# A minibinder against a glyoxalase-family protein

The starting design is an 84-residue minibinder with five strands and a helix. It sits against two regions of its target, a glyoxalase/fosfomycin resistance/dioxygenase domain-containing protein from Cystobacterineae: the N-terminal portion, and the C-terminal helices with the loop that follows them.

Target sequence: MKSDTSIPLLPCVELAPTLEFYALLGFEVTYQQRSPNPYAATQREGAQLHFFGLKGLDPLKAFSSCLIIVDEVEELHARFLAALRKAYGRTPVRGLPRMTRMRKGQTRFTLTDPSGNALMFIRRDEPSGYGDDENTPTSILGKALKTARRLRDFKADDAAAAKVLDAALKKPDAGTEQEREQALAERAELAVALGEVPDPASP

Starting binder: MKITVTLYMQMVPVKRRGGKIPRLERSPIQKAVLELESEEELKEFLKQGVKVKKLGDDYYMLTFRAKYKDLDVYIIVFVFVERS

Co-folded model of the target and the binder:
Amino acid sequence: MKSDTSIPLLPCVELAPTLEFYALLGFEVTYQQRSPNPYAATQREGAQLHFFGLKGLDPLKAFSSCLIIVDEVEELHARFLAALRKAYGRTPVRGLPRMTRMRKGQTRFTLTDPSGNALMFIRRDEPSGYGDDENTPTSILGKALKTARRLRDFKADDAAAAKVLDAALKKPDAGTEQEREQALAERAELAVALGEVPDPASP
Amino acid sequence: MKITVTLYMQMVPVKRRGGKIPRLERSPIQKAVLELESEEELKEFLKQGVKVKKLGDDYYMLTFRAKYKDLDVYIIVFVFVERS
Repeated sequence: MKSDTSIPLLPCVELAPTLEFYALLGFEVTYQQRSPNPYAATQREGAQLHFFGLKGLDPLKAFSSCLIIVDEVEELHARFLAALRKAYGRTPVRGLPRMTRMRKGQTRFTLTDPSGNALMFIRRDEPSGYGDDENTPTSILGKALKTARRLRDFKADDAAAAKVLDAALKKPDAGTEQEREQALAERAELAVALGEVPDPASP
Repeated sequence: MKITVTLYMQMVPVKRRGGKIPRLERSPIQKAVLELESEEELKEFLKQGVKVKKLGDDYYMLTFRAKYKDLDVYIIVFVFVERS
């Protein structure tokens, strides 16, 4: 069983009602904290979902989503459907929460939780897109990412790498969304390396 | 006034003293979009970070603490602001 895949992180308006909802679907809380910020980790049959409290979300306007790869998507849908019908008396098809139907032959379904997060459950046999293109980048973000990686790898200059990425990330339309996400992933690693994160010893 | 806020959220592992590296593999980046009505609402939103850093005029980083098993990890939220 492959249980070392990605771990989605989802914002939520209120942690406790969110955890109650996912408990209906079989997700058990494995860790919970209130301070310094509301956060919980949950799991169900090897699949993990992590939540953090973020006020100011409008659940009707939130556009957060994640992909969850499962082996037996039709069986999972049927189990979720049964649990939701038991809890709500009917299948919630609009509003929050809600879940899409699965027609015969479909390989995925979407659950929208009370905070407006869209969880797409996808059968494992779908191809994973792994585009590691080593061609010369033409975009501002692509060039910045290449430069930042060289600064990290050859000069060990994390501060300069962060500056290069920030200059590109500030610009609208500096590259594709995929390039933006790659640059932000690199920038997040630099934030940890540069100590731009909370002191773990301080409450 | 209309303030559109785009968030990119991820978890990042923490290196511990003693050479241990967290085994949190990858948190995919999650994206969200908010609408705020004022600069005051934006200020209150940004204060939620355990640590907040301004990286540009319309570009901020909020960081939060999290855990994976017994290992510390960080939640990092990049915030991009558009005003119209």

All structures and binding effects here are inferred by computation rather than observed. Each trial is compared with the parent, the best design so far. Residues belong to the binder unless marked as the target's.

## Strands 4 and 5

Trial 1. Carrying p.Ala66Leu and p.Tyr68Arg in strand 4, the binder is predicted to bind less well than the parent. Leu66 still packs against target Tyr39. Arg68, however, loses the tyrosine's packing against target Ile7 and Gln48 and its hydrogen bond to the latter. That loss is a plausible cause, though the substitutions are not tested apart.

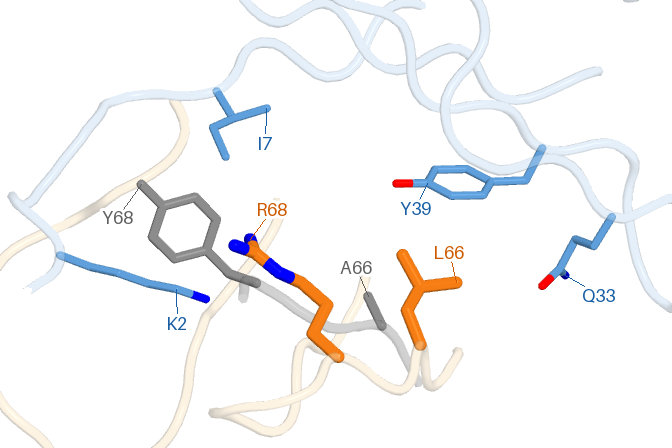
p.Ala66Leu and p.Tyr68Arg near target Ile7 and Tyr39, with the old binder overlaid on the new pose; old side chains are gray, new ones orange and target residues blue. Dashes in these pictures mark polar contacts in a single prediction; the description keeps to bonds found in a majority of the models.

Trial 2. For predicted binding, p.Phe80Met in strand 5 is about neutral. Phe80 rests on target Leu169 and Leu184, whereas methionine only grazes these and target Arg180. A flexible, sizeable hydrophobic group seems an adequate substitute, but the starting design remains the parent.

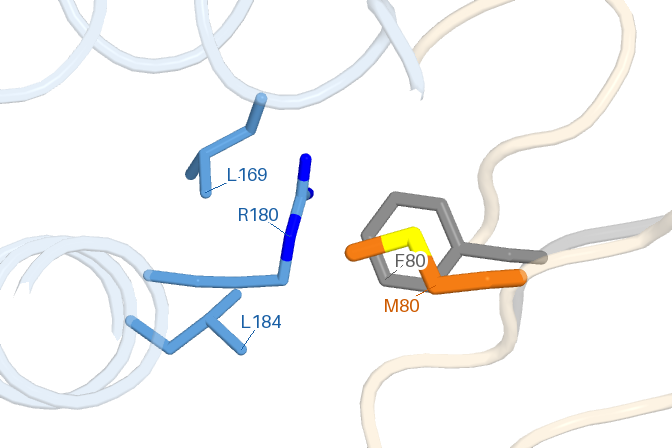
p.Phe80Met beside target Leu169, Arg180 and Leu184.

## Across the strands

Trial 3. Given p.Val12Ile in strand 1 and p.Ile21Arg in a loop, the binder is expected to bind better. Ile12 meets the same target residues as valine, Ala188, Glu189 and Val192, and its extra carbon may improve the fit. Position 21 has no stable contact before or after. Arg26 also gains a hydrogen bond to the backbone of target Ala185, while two hydrogen bonds elsewhere disappear. Neither substitution can be credited alone, and both enter the parent.

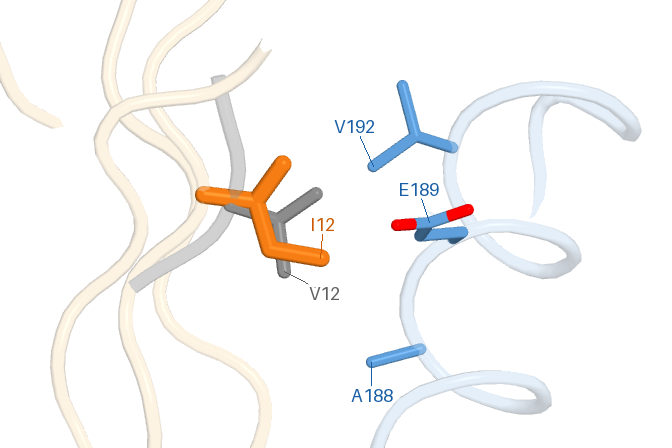
p.Val12Ile against target Ala188, Glu189 and Val192.

Trial 4. The p.Met61Lys variant, in strand 4, shows a large loss in predicted binding. Met61 packs against target Ala191 and Glu196. Lysine forms a salt bridge with the glutamate but leaves the alanine, and Lys51 loses its hydrogen bond to the backbone of target Gly195. The new charge pair apparently cannot repay the lost packing and disturbed neighbours.

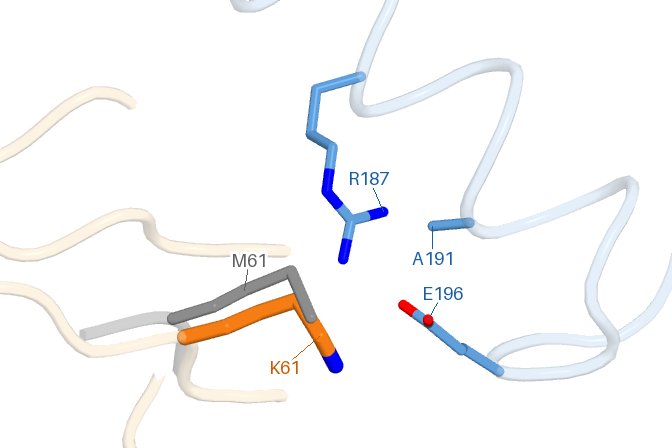
p.Met61Lys among target Arg187, Ala191 and Glu196.

Trial 5. Carrying p.Val77Tyr in strand 5, the binder improves in modelled binding. Val77 touches target Phe52, but tyrosine finds no lasting partner and the pose shifts. Met9 leaves target Pro11 and Phe52, while Ile76 gains target Val197. The benefit may come from reseating the binder, since the tyrosine's own contacts do not explain it. This variant becomes the parent.

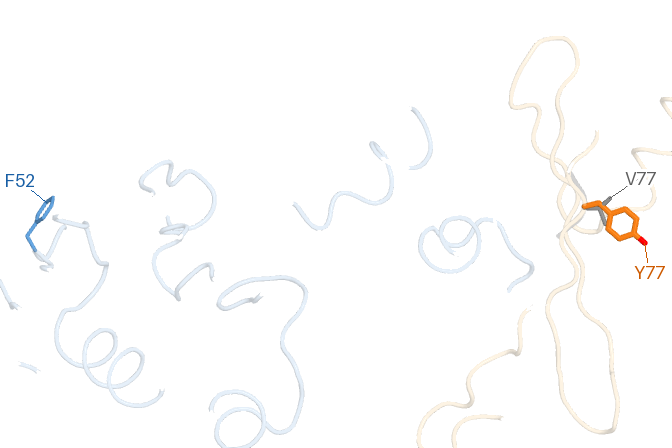
p.Val77Tyr, shown with target Phe52.

## Strand 5 and its neighbours

Trial 6. For predicted binding, p.Tyr74Lys with p.Phe78Trp is strongly detrimental. In the parent, Tyr74 covers target Val192 and Val197, and Phe78 lies on target Leu184, Arg187 and Ala188. The variant cannot be placed reliably, so its contacts are unknown. Lysine may suit the valines poorly, tryptophan may be too large, or both.

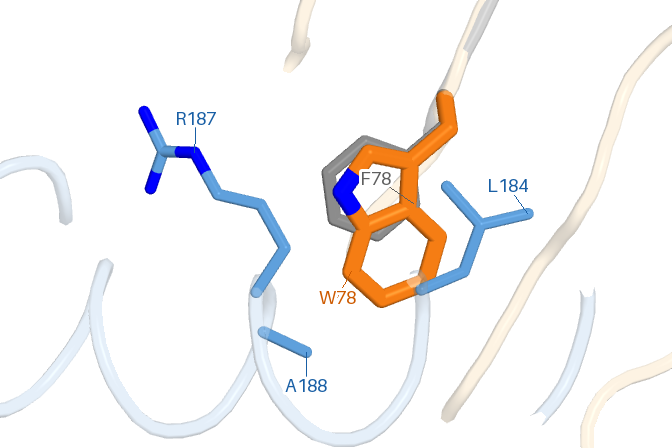
p.Phe78Trp near target Leu184, Arg187 and Ala188, with the variant overlaid on the parent's pose.

Trial 7. Given p.Phe78Arg alone, the binder is predicted to bind far worse, again without a dependable pose. Arginine would bring positive charge to a largely nonpolar patch beside target Arg187. This single substitution suggests that the phenylalanine is an anchor.

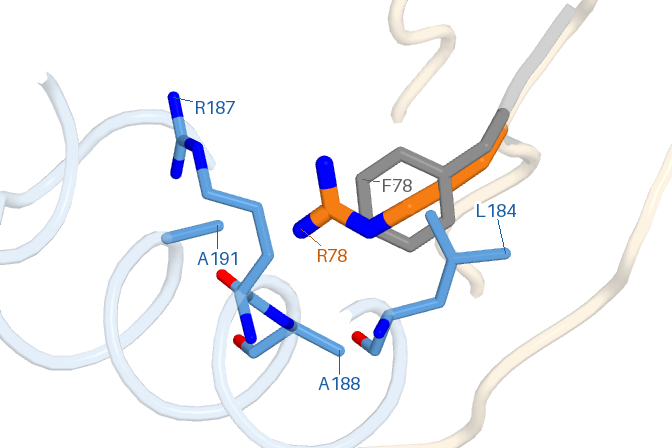
p.Phe78Arg near target Leu184, Arg187, Ala188 and Ala191, with the variant overlaid on the parent's pose.

Trial 8. For p.Ile12Phe with p.Phe80Val, the computed result is a large loss of binding. Phe12 keeps target Ala188 and Val192 and adds Glu189, but Arg26 loses its hydrogen bond to target Ala185. Val80 no longer reaches target Leu169 or Leu184. Crowding at position 12 and a gap at position 80 could each contribute.

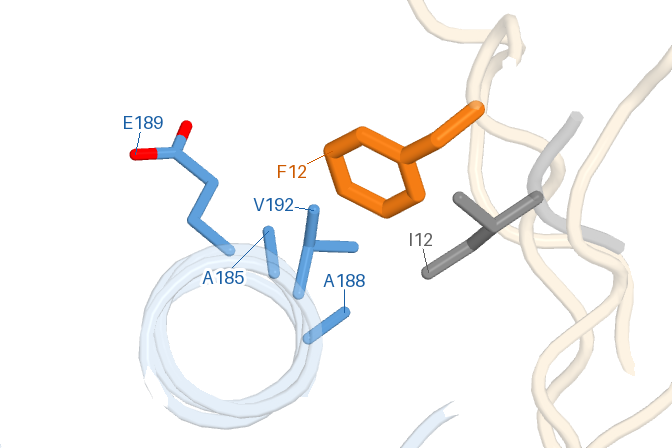
p.Ile12Phe beside target Ala185, Ala188, Glu189 and Val192.

Trial 9. Carrying p.Arg65Glu in strand 4 and p.Phe80His, the binder is severely impaired in predicted binding. Arg65 packs on target Pro200, whereas glutamate only brushes the target's Pro198 and Pro200. His80 trades packing on the two target leucines for hydrogen bonds to target Arg180 and the Leu169 backbone. These may be poor compensation for hydrophobic burial.

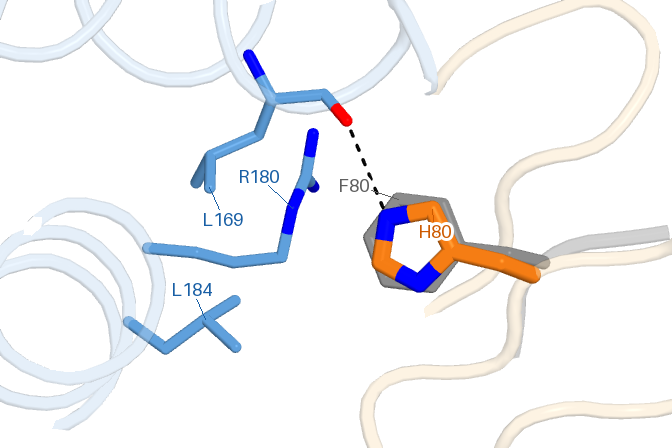
p.Phe80His among target Leu169, Arg180 and Leu184.

Trial 10. For modelled binding, p.Arg65Glu with p.Tyr74Phe is roughly neutral, and the parent stays. Glu65 again skims the target's loop. Phe74 keeps target Val192 and Val197 and adds Pro198, so the hydroxyl appears dispensable. Tolerance of Glu65 here points toward His80 as the problem in trial 9, although Phe74 could be masking a cost.

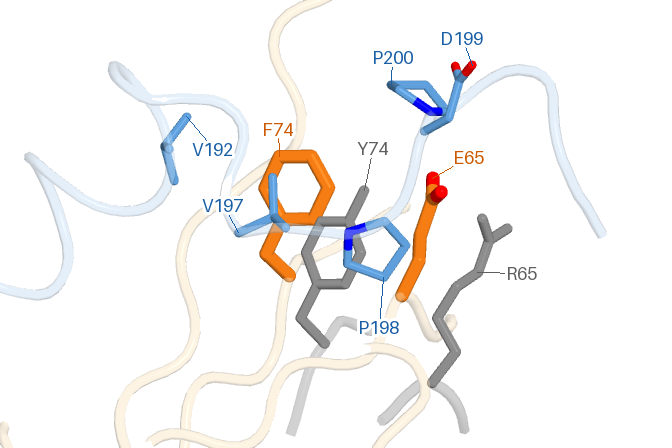
p.Tyr74Phe and p.Arg65Glu along target Val192, Val197, Pro198, Asp199 and Pro200.

## The helix-facing side

Trial 11. Given p.Gln10Ile in strand 1 and p.Tyr68Gln, the binder is predicted to bind better. Gln10 has only marginal contact with target Ala185 and Ala188, whereas isoleucine packs against target Leu184 and Ala188. Position 68 now lacks a persistent contact with either side chain. Better nonpolar packing at position 10 is the likelier explanation, but it is not isolated. Both substitutions are carried forward.

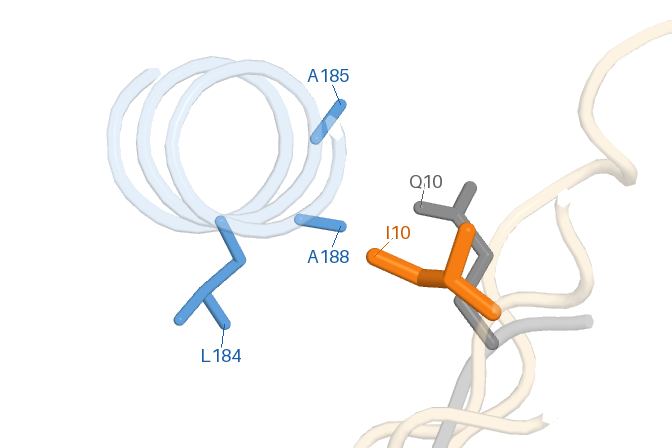
p.Gln10Ile against target Leu184, Ala185 and Ala188.

Trial 12. The variant with p.Ile12Tyr and, in strand 2, p.Lys31Met falls far below the parent in predicted binding. Tyr12 keeps target Glu189 and Val192 but loses Ala188, and Met31 cannot reproduce lysine's salt bridge to target Glu177. The pose shifts, and Arg26 loses its salt bridge to target Glu189. Excess bulk and lost charge pairing are both plausible causes.

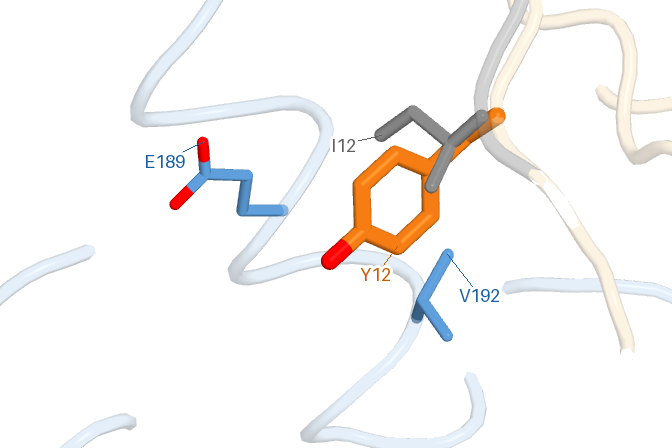
p.Ile12Tyr near target Glu189 and Val192, with the old binder overlaid on the new pose.

Trial 13. Carrying p.Ile29Tyr in a loop and p.Lys53Glu in strand 3, the binder is weakened in computed binding. Tyr29 retains packing on target Glu181 and hydrogen-bonds to target Glu177, but Tyr8 loses its own bond to that residue, suggesting competition. Glu53 removes a like-charge encounter with target Arg187, yet also gives up the salt bridge to target Glu196. Either exchange could be responsible.

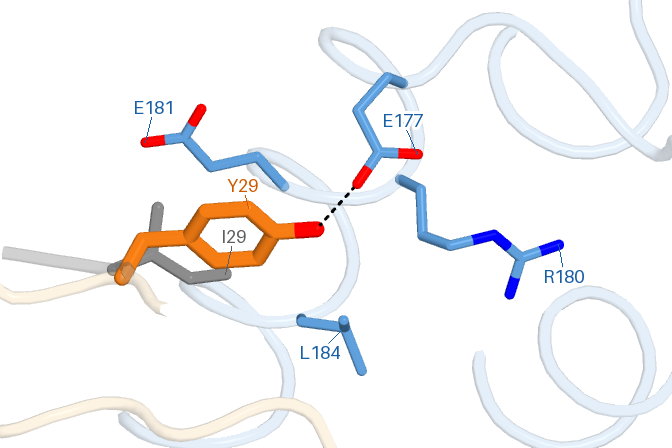
p.Ile29Tyr beside target Glu177, Arg180, Glu181 and Leu184.

## Strand 3

Trial 14. For predicted binding, p.Leu55Glu is detrimental. Leu55 packs against target Asp166, and glutamate puts a second negative charge there. Repulsion probably outweighs the salt bridge that Lys53 now makes with the same aspartate.

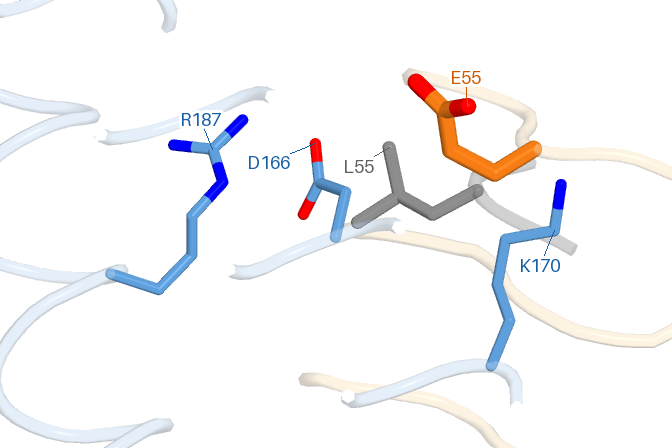
p.Leu55Glu near target Asp166, Lys170 and Arg187.

Trial 15. Given p.Lys51Trp and p.Leu55Asn, the binder is expected to bind worse. Lys51 hydrogen-bonds to the backbone of target Gly195 and Val197. Tryptophan packs on target Glu196 and Val197 but makes neither bond, while Asn55 keeps contact with target Asp166. The pose shifts, and Ile76 leaves target Val197. A looser hold on this loop may explain the loss, though Asn55 could contribute.

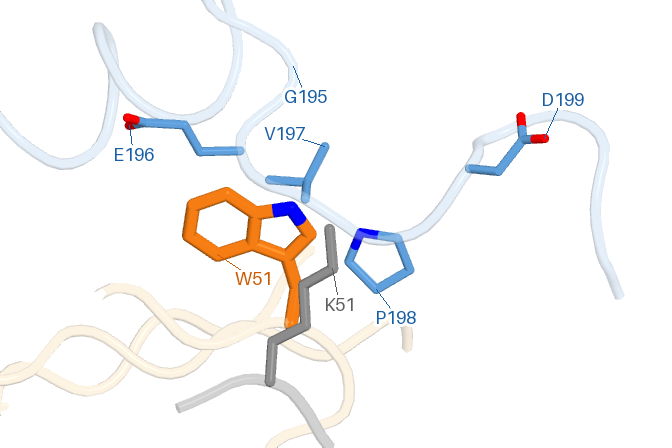
p.Lys51Trp along the target loop from Gly195 to Asp199.

## The whole interface

The best design comes from trial 11 and carries p.Gln10Ile, p.Val12Ile, p.Ile21Arg, p.Tyr68Gln and p.Val77Tyr. It is predicted to bind far better than the starting design, with a confidently modelled interface on the target's C-terminal helices and loop.

Final binder: MKITVTLYMIMIPVKRRGGKRPRLERSPIQKAVLELESEEELKEFLKQGVKVKKLGDDYYMLTFRAKQKDLDVYIIYFVFVERS

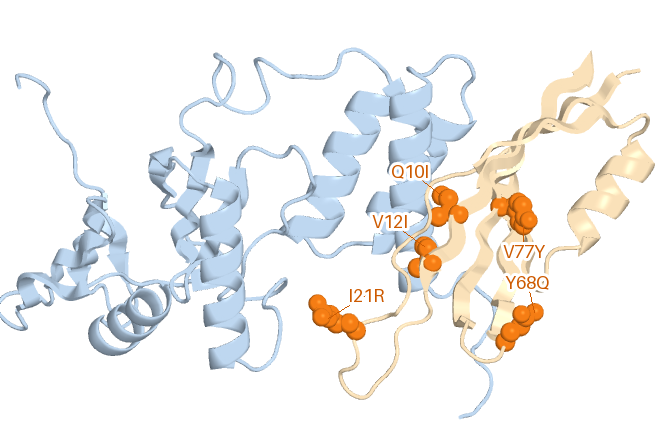
The final complex, with the target pale blue, the binder pale orange and side chains that differ from the start as orange spheres.

The predictions favor a hydrophobic centre over target Leu169, Leu184, Ala188, Ala191, Val192 and Val197. That means isoleucine at positions 10 and 12, methionine at 61, tyrosine or phenylalanine at 74, phenylalanine at 78, and phenylalanine or methionine at 80. Tyrosine at 77 appears to help indirectly.

Around this centre, the favored design pairs Tyr8 and Lys31 with target Glu177, Arg26 with target Glu189, Lys53 with target Glu196, and Lys51 with the target's loop backbone. Leu55 and Tyr59 meet target Asp166.

The clearest things to avoid are positive charge at 61 or 78 and negative charge at 55. Aromatic bulk at 12 and small or polar side chains at 80 also look unfavorable, though that evidence comes from paired substitutions. On this surface, the predictions favor preserving nonpolar packing over trading it for a new polar contact.